Researcher: The target is a thioredoxin-like fold domain-containing protein from Emiliania huxleyi, possibly just one domain of it: LDGVEVLGLYFSASWCAPCVETTPLLASAYASLRSRGKGLELLLVPQDRSEAAFDEYRGRMPWPSLTLGGQLPAALMGHYQVTSLPALVLLDKSGALI

The starting binder is an antibody Fv: VH: EVKLEESGGGLVQPGGSMKLSCVASGFTHGIYLVNWVRQSPEKGLEWVAEILTIFNSDVTYYAESVKGRFTISSDKSKRSVYLQMNNLRAEDTGIYFCSLTLAYSPYWGQGTLVTVSS VL: QAVVTQESALTTSPGETVTLTCRSSTGAVTEDNLANWVQEKPDHLFTGLIGGTSTRNPGVPARFSGSLIGDKAALTITGAQTDDEAIYFCALLLGSDRVFGGGTKLTVL

In silico complex, binder last:
């Protein structure tokens, strides 16, 4: 959290074909922004159905992930009204929606 | 198949303005990066401006030589990226290319010639 | 003023392996510099080959590969063909700027 100006919650899952197509695009964008010193961090909010699928999928990502299967991924889906995948929710330092 | 087409170039006097367009097709993704790059005999390839689109958000960057004079923008509904060039100078003369990057893979258009001359 | 330096010209023969390099005045080239390689043929026809140091564009022949060698980015053509005769540019992200090299004219005899 220290030095982070924008936090992106990336709602994604390996069973979601559009997500699988989006992930490398987002990885490239993330690399570009981070190399320029942008204070951006991303966090995977996983919707995978098994630990094996989740572990393989998150290995394709340069950003950290929430733990699979806890209450928090589902709570974040509801809180931010995410109804389809993939979704990217951007938050400022205060946690306010951008 | 990704395709890019630049347009809007031509002859303009110093101090004038011109708007270039880059129309992109062959992809449906909401995350992409577009660069304007110009080519001249004197300087070779020179980066001009970049717009990084992440869904509904854009981040822009400019070469120091064009800051304050050029503006990069997009119209996502038309899959178009624009370069508004103001207060043009002779050293802005060159062939202007748009380059689209999808997941590290850069694609290039055919270029449009801009000539700044009295 | 960061400068990106490439060999001005290289000559090879069909079937040979040739390596083009891309050096930064600011220090060693790393993955963070997101090296890109583009091929120019007459008349200003540009074809993207490699991005992100080593990611080959869809449709680009497997004989083209990108890597880091020592403190430089490199484009290796394994088994050069006469059709590979072209000018090759690299670009590096240095700070917030993209900086192009002067290009390498590759001749295949």
């Amino acid at each position: 959290l220290d030095g982070v100006e924008v936090l992106g919650l990336y709602f994604s899952a390996s069973w979601c074909a559009p997500c699988v197509e989006t992930t490398p695009l987002l990885a490239s964008a993330y690399a570009s922004l981070r190399s320029r010193g942008k204070g951006l961090e991303l966090l995977l909010v996983p919707q995978d159905r098994s630990e094996a699928a989740f572990d393989e999928y998150r290995g394709r990502m340069p950003w950290p992930s929430l733990t699979l299967g806890g209450q928090l991924p589902a709570a974040l889906m509801g809180h931010y009204q995410v109804t389809s995948l993939p979704a990217l929710v951007l938050l400022d330092k205060s946690g306010a929606l951008i | 198949e990704v395709k890019l087409e630049e347009s809007g170039g031509g002859l303009v006097q110093p101090g004038g303005s011109m708007k270039l367009s880059c129309v992109a097709s062959g992809f449906t993704h909401g995350i992409y990066l577009v660069n304007w790059v110009r080519q001249s005999p004197e300087k070779g390839l020179e980066w001009v401006a970049e717009i990084l689109t992440i869904f509904n958000s854009d981040v822009t960057y400019y070469a120091e030589s064009v800051k304050g004079r050029f503006t990069i923008s997009s119209d996502k509904s038309k899959r178009s990226v624009y370069l508004q060039m103001n207060n043009l100078r002779a050293e802005d003369t060159g062939i202007y290319f748009c380059s689209l990057t999808l997941a590290y893979s850069p694609y290039w258009g055919q270029g449009t010639l801009v000539t700044v001359s009295s | 003023q960061a400068v990106v330096t490439q060999e001005s010209a290289l000559t090879t023969s069909p079937g040979e392996t040739v390596t083009l390099t891309c050096r930064s005045s600011t220090g060693a080239v790393t993955e963070d510099n997101l090296a890109n390689w583009v091929q120019e043929k007459p008349d200003h026809l540009f074809t993207g080959l490699i991005g992100g140091t080593s990611t080959r564009n869809p449709g680009v022949p497997a004989r083209f590969s990108g890597s880091l060698i020592g403190d430089k980015a490199a484009l290796t053509i394994t088994g050069a063909q006469t059709d590979d005769e072209a000018i090759y540019f690299c670009a590096l992200l240095l700070g917030s700027d993209r900086v192009f090299g002067g290009g390498t004219k590759l001749t295949v005899l």

Where is the site?

Modeller: It centres on a helix spanning target T22 to R36, beside strand residues such as L88. Numbering is sequential along each chain, not by an antibody scheme. All structures and outcomes here are computational predictions, judged at the interface rather than measured.

Researcher: What do light-chain S54T and S96D do? S54 has no steady contact, while S96 rests against target R36 and makes a backbone hydrogen bond to it.

Modeller: This variant outperforms the start in silico and becomes the parent, the design that later replacements build on. Light-chain D96 keeps the hydrogen bond without the packing, and T54 remains unengaged. A negative charge near the arginine may help, though neither replacement is isolated.

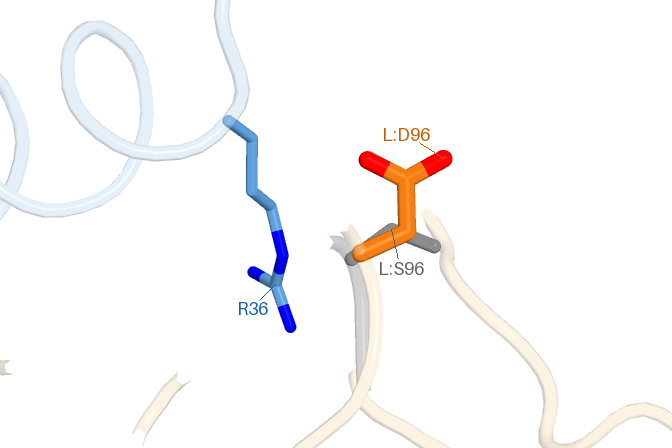
Light-chain S96D beside target R36, with the old side chain gray, the new one orange and target residues blue. Only one of the repeated predictions is pictured each time, with dashes for its possible hydrogen bonds; the discussion ignores those that don't recur across predictions.

Researcher: And heavy-chain I31P, I54P and Y104G? I31 touches target L25 and L26, I54 touches A29, and Y104 meets S28 and A31, with a backbone hydrogen bond to S28.

Modeller: The variant scores far below the parent, with no reliable placement. Prolines may distort the loops, while glycine removes a packing ring.

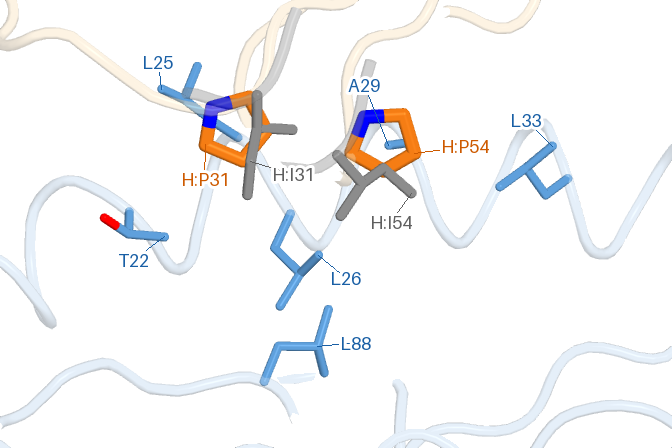
Heavy-chain I31P and I54P near target L25, L26 and A29.

Researcher: What about heavy-chain I54H and A103T with light-chain D96Y? The old residues contact target A29, the P24 and L25 pair, and R36, respectively.

Modeller: It underperforms badly in silico, and its position is uncertain. Added polarity at hydrophobic contacts, or losing the acid, could be responsible.

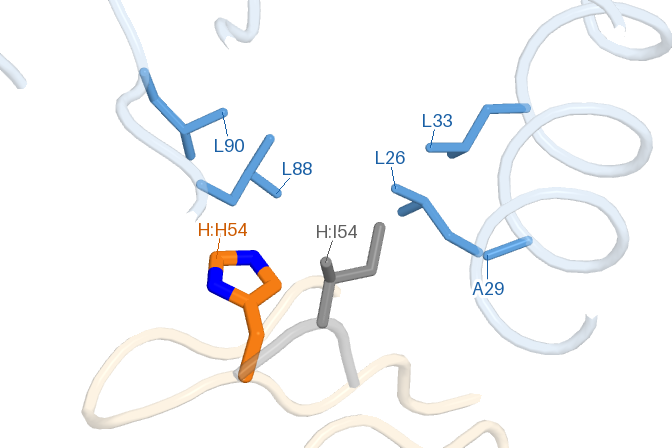
Heavy-chain I54H laid onto the parent's pose, near target A29, L33 and L88.

Researcher: Heavy-chain I31 lies against target L25 and L26, and light-chain L93 against R36. How do I31Q and L93K fare?

Modeller: They score below the parent, and the antibody sits differently. Heavy-chain Q31 only grazes target T22 and L25, while light-chain K93 meets target S28 and A31 and hydrogen-bonds to S32. Repulsion between the lysine and target R36 may encourage the shift.

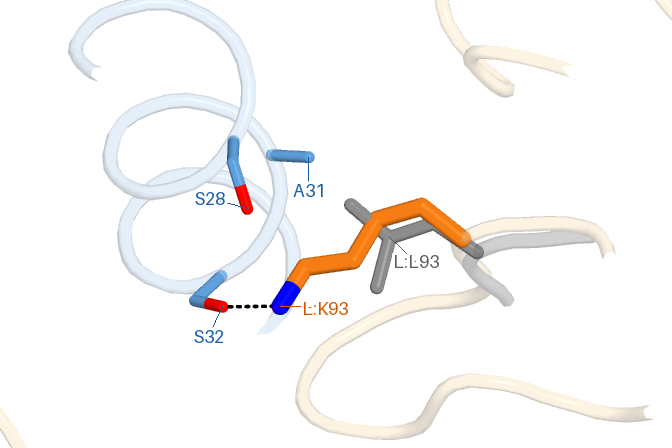
Light-chain L93K near target S28, A31 and S32, with the parent laid onto the new pose.

Researcher: Take heavy-chain L33T and Y104H with light-chain G95E and R98H. In order, the originals brush target S32, cover S28 and A31, skim S35 and R36, and put positive charge near R36.

Modeller: The variant scores about level with the parent, which stays. Heavy-chain H104 keeps its target S28 contacts but loses A31, and T33 has no steady partner. Both new light-chain residues only graze target R36. Reduced repulsion might offset lost packing.

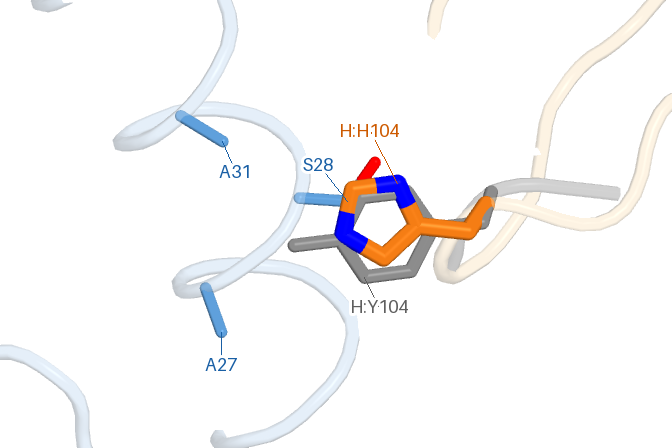
Heavy-chain Y104H beside target A27, S28 and A31.

Researcher: What of heavy-chain E50R and I54V with light-chain G95R? E50 forms a salt bridge with target R36, I54 touches A29, and G95 skims S35 and R36.

Modeller: That scores far below the parent and yields no dependable pose. Two new arginines probably repel target R36, and one replaces its acidic partner.

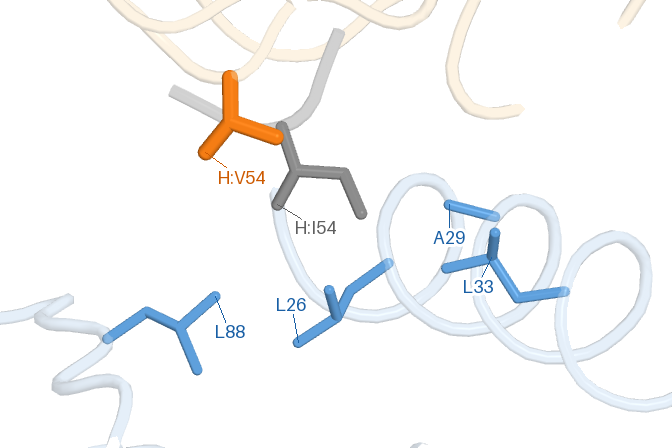
Heavy-chain I54V laid onto the parent's pose, near target L26, A29, L33 and L88.

Researcher: And heavy-chain A103F with light-chain L93Q? The alanine sits against target P24 and L25, the leucine against R36.

Modeller: In silico the pair underperforms by a wide margin, leaving the placement unresolved. Phenylalanine may be too large for the alanine's space, though the glutamine could contribute.

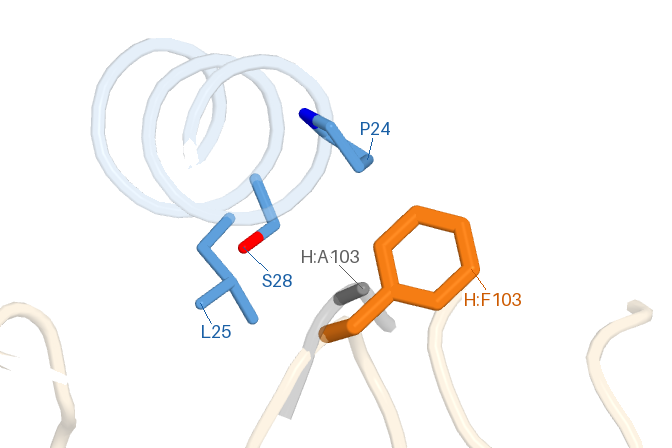
Heavy-chain A103F beside target P24, L25 and S28.

Researcher: What about heavy-chain I31V and I54Y with light-chain L93T? I31 contacts target L25 and L26, I54 contacts A29, and L93 contacts R36.

Modeller: This scores above the parent, and all three carry forward. Heavy-chain Y54 reaches target L33 and L88, V31 retains L25, and light-chain T93 retains R36. Heavy-chain F55 gains target Y10 and T22, heavy-chain H29 gains E21, and light-chain R98 no longer holds its charge close to R36. The tyrosine plausibly fills a hydrophobic patch between helix and strands, but the credit belongs to the set.

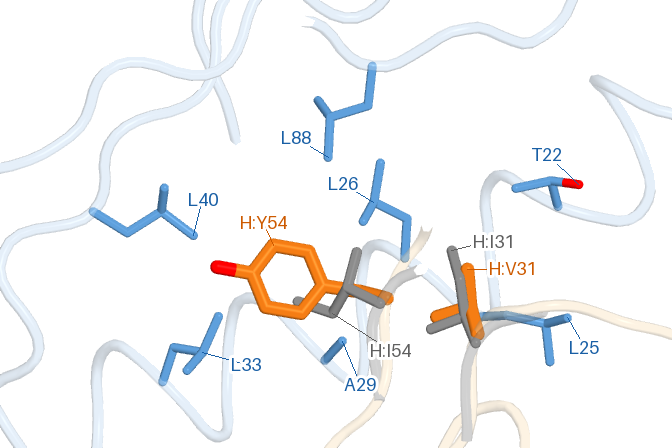
Heavy-chain I54Y and I31V near target L25, L26, L33 and L88.

Researcher: Consider heavy-chain Y54K and Y104K with light-chain L34F. Y54 covers target L33 and L88, Y104 covers S28 and A31, and L34 meets A31, S32 and S35.

Modeller: The variant scores far below the new parent and cannot be placed with confidence. Lysines are probably poor substitutes for rings on these largely nonpolar surfaces.

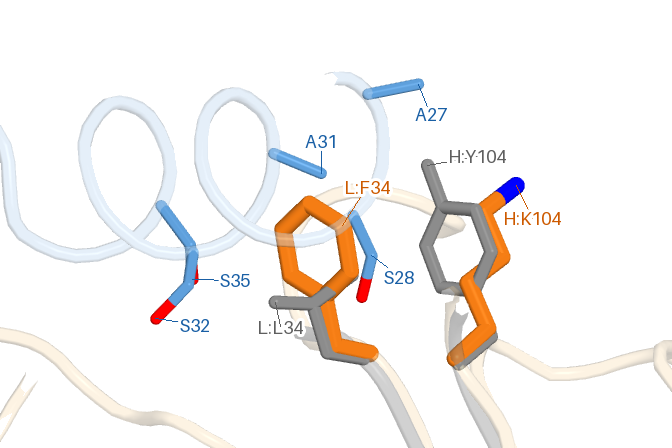
Light-chain L34F and heavy-chain Y104K laid onto the parent's pose, near target S28, A31, S32 and S35.

Researcher: Heavy-chain A103 touches target P24, and light-chain D32 makes a backbone hydrogen bond to S35. What follows from A103M and D32S?

Modeller: They underperform severely in silico, without a trustworthy pose. Threonine, phenylalanine and methionine at heavy-chain 103 all accompany large losses, suggesting little room, although none appears alone.

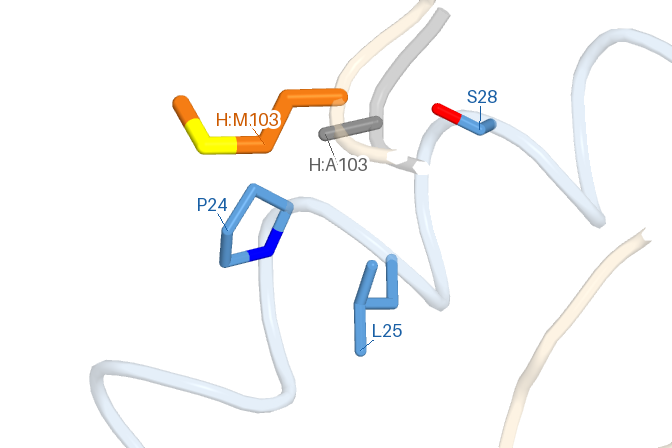
Heavy-chain A103M beside target P24, L25 and S28.

Researcher: And light-chain T93D and G95E? T93 leans on target R36, while G95 brushes S35 and R36.

Modeller: Together they score far below the parent. Yet light-chain D93 adds a salt bridge to target R36 and hydrogen bonds to S32 and S35. Among other shifts, heavy-chain H29, Y54 and F55 lose target E21, L33 and Y10, respectively. That lost packing, or the cost of burying clustered acids, may outweigh the new bonds.

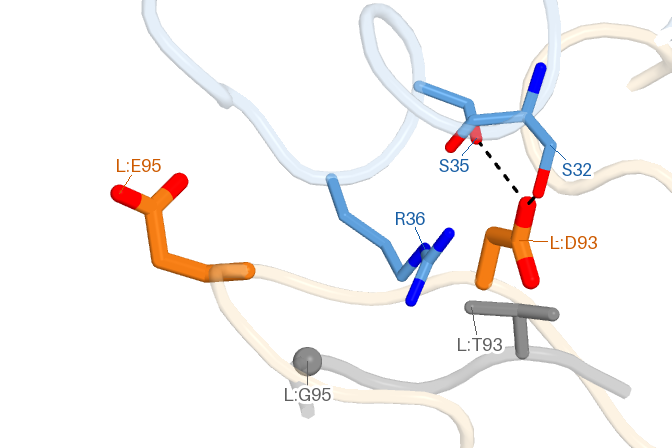
Light-chain T93D and G95E near target S32, S35 and R36.

Researcher: How about heavy-chain L52R with light-chain D97E? The leucine rests on target A29 and L33, and the aspartate hardly reaches R36.

Modeller: This variant greatly underperforms in silico, with no clear docking position. Arginine likely suits neither that hydrophobic patch nor the nearby positive charge.

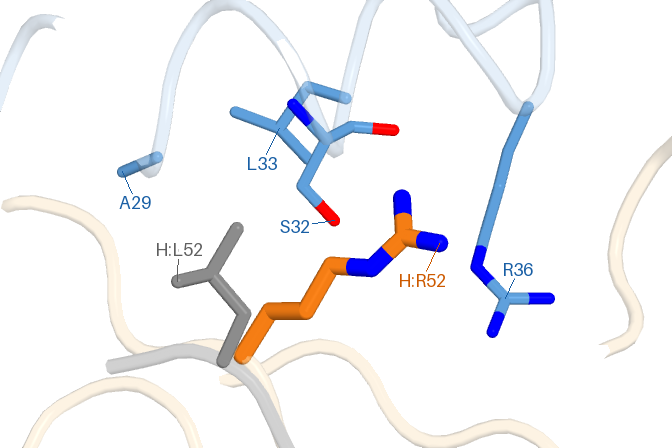
Heavy-chain L52R laid onto the parent's pose, near target A29, S32, L33 and R36.

Researcher: What do heavy-chain E50L and light-chain N33G and G95R do? E50 pairs with target R36, N33 grazes S35, and G95 grazes both.

Modeller: They score far below the parent, and no reliable arrangement emerges. Losing the salt bridge is a likely cause, but both heavy-chain E50 replacements come with light-chain G95R, so their effects cannot be separated.

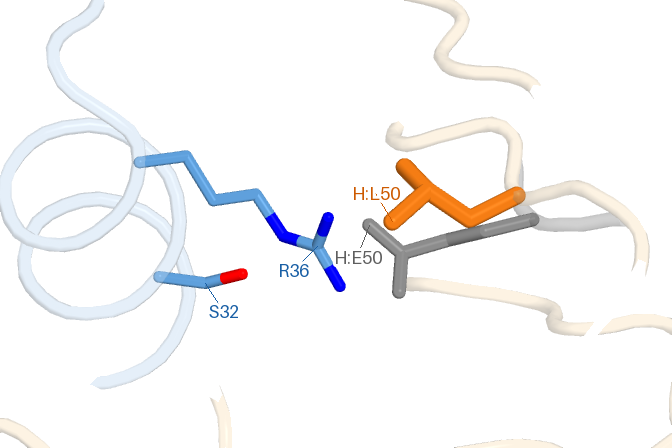
Heavy-chain E50L beside target S32 and R36.

Researcher: Heavy-chain F55 nestles among target Y10, T22, L26, P86, A87 and L88, and light-chain T93 meets R36. What about F55W and T93S?

Modeller: The pair underperforms sharply in silico. Tryptophan keeps the same neighbours, while serine trades target R36 for a hydrogen bond to S35. Light-chain D32 loses its bond to target S35, and light-chain R98 approaches R36 again. Despite new hydrogen bonds to target S32, this rearrangement or the larger ring may be costly.

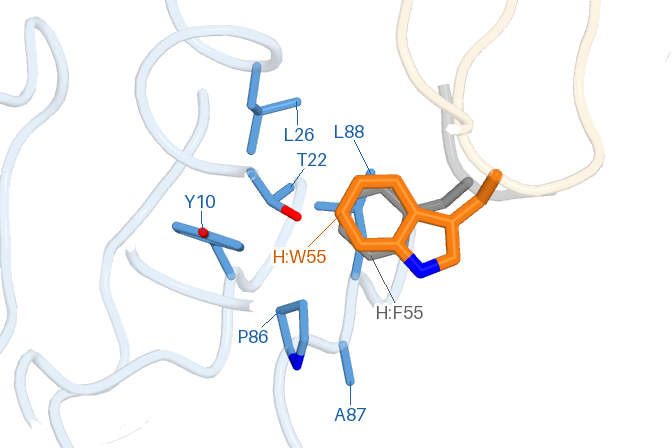
Heavy-chain F55W among target Y10, T22, L26, P86, A87 and L88.

Researcher: Take heavy-chain H29A, L52I and Y104F with light-chain R98I. H29 touches target E21 and L25, L52 touches A29 and L33, Y104 touches S28 and A31, and R98 grazes R36.

Modeller: The variant outperforms the parent in silico and takes its place. Heavy-chain F104 adds target A27 and keeps the backbone bond, I52 holds the same partners, and unchanged heavy-chain L33 gains target S28 and A29. Heavy-chain A29 only brushes target L25, as light-chain I98 does R36. Closer packing along the helix and less positive charge may both help.

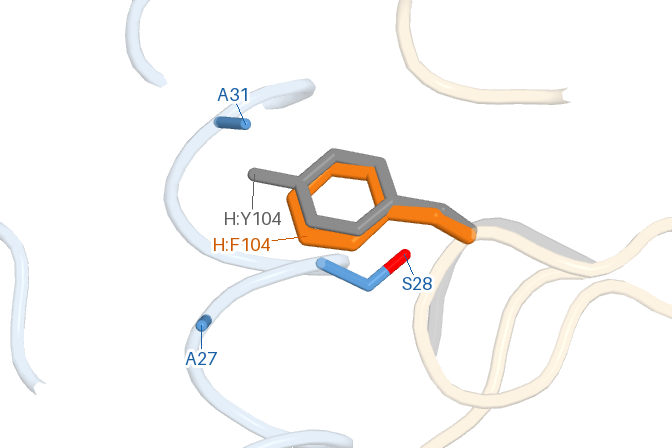
Heavy-chain Y104F beside target A27, S28 and A31.

Researcher: And heavy-chain V31I and F104W with light-chain T93S? V31 meets target L25 and L26, F104 meets A27, S28 and A31, and T93 meets R36.

Modeller: That scores below the parent. Both larger residues keep their partners, but heavy-chain L33 loses target S28. Light-chain S93 again bonds to target S35 as light-chain D32 lets go, a recurrence that casts suspicion on the serine.

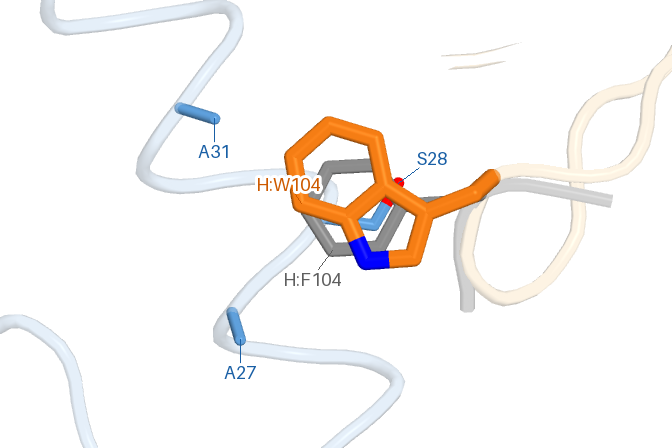
Heavy-chain F104W beside target A27, S28 and A31.

Researcher: What about heavy-chain Y54V with light-chain L34Y? Y54 now spans target L26, L33, L88 and L90, and L34 touches A31 and S32.

Modeller: It underperforms heavily in silico. Heavy-chain V54 scarcely reaches target L26, A29 and L88, and neighbouring F55 loses Y10, L26 and P86. Light-chain Y34 meets target A31 and S35. Valine seems too short for the patch, though the new tyrosine could also displace the helix.

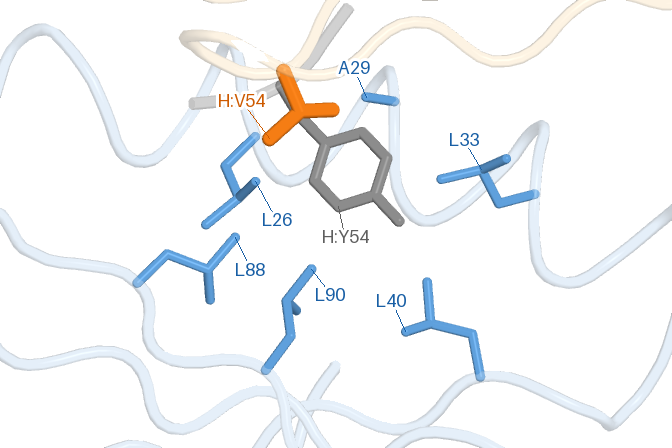
Heavy-chain Y54V near target L26, L33, L88 and L90.

Researcher: Heavy-chain I52L and F104Y with light-chain I98R restore starting residues. I52 contacts target A29 and L33, F104 contacts A27, S28 and A31, and I98 skims R36. What happens?

Modeller: The variant scores far below the parent. Heavy-chain Y104 lacks the target A27 contact, heavy-chain L33 loses S28 and A29, and heavy-chain Y54 loses L26. The parent's three residues appear to support close packing as a group, with individual shares unknown.

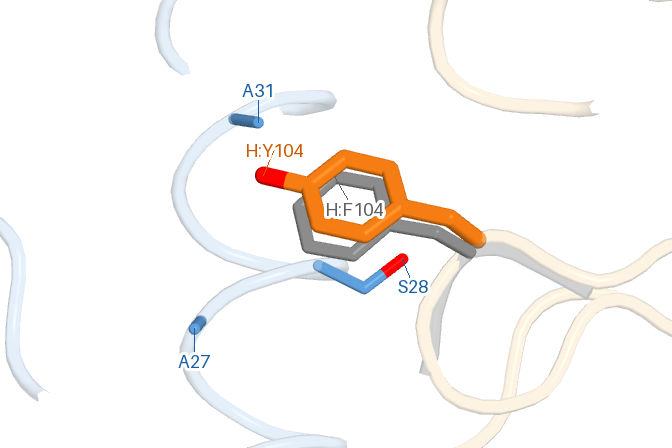
Heavy-chain F104Y beside target A27, S28 and A31.

Researcher: Which design is best overall?

Modeller: The one carrying heavy-chain H29A, I31V, L52I, I54Y and Y104F with light-chain S54T, L93T, S96D and R98I. It scores far above the start, with a confidently predicted interface. Its sequence is: VH: EVKLEESGGGLVQPGGSMKLSCVASGFTAGVYLVNWVRQSPEKGLEWVAEIITYFNSDVTYYAESVKGRFTISSDKSKRSVYLQMNNLRAEDTGIYFCSLTLAFSPYWGQGTLVTVSS VL: QAVVTQESALTTSPGETVTLTCRSSTGAVTEDNLANWVQEKPDHLFTGLIGGTTTRNPGVPARFSGSLIGDKAALTITGAQTDDEAIYFCALTLGDDIVFGGGTKLTVL

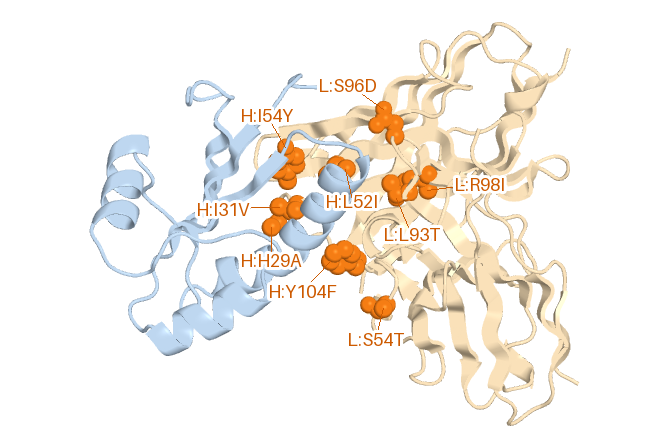
The final complex, with the target pale blue, the binder pale orange and side chains differing from the start as orange spheres.

Researcher: So what does this target want from a binder?

Modeller: The predictions favor aromatics between helix and strands: heavy-chain Y54 on target L26, L33, L88 and L90, and heavy-chain F55 reaching Y10 and P86. Along the helix they favor nonpolar side chains of fitting size, namely heavy-chain V31, L33, I52, L102, a small A103 and a flat F104, plus light-chain L34. Around target R36, they favor a salt bridge from heavy-chain E50 and packing from heavy-chain Y61 and light-chain T93.

Because the replacements come in groups, the cautions are inferences: avoid positive charge near target R36, charged residues on the hydrophobic patches, prolines in the contact loops, extra bulk at heavy-chain 55 or 103, and serine or aspartate at light-chain 93. Extra polar bonds are not favored when packing is lost alongside them.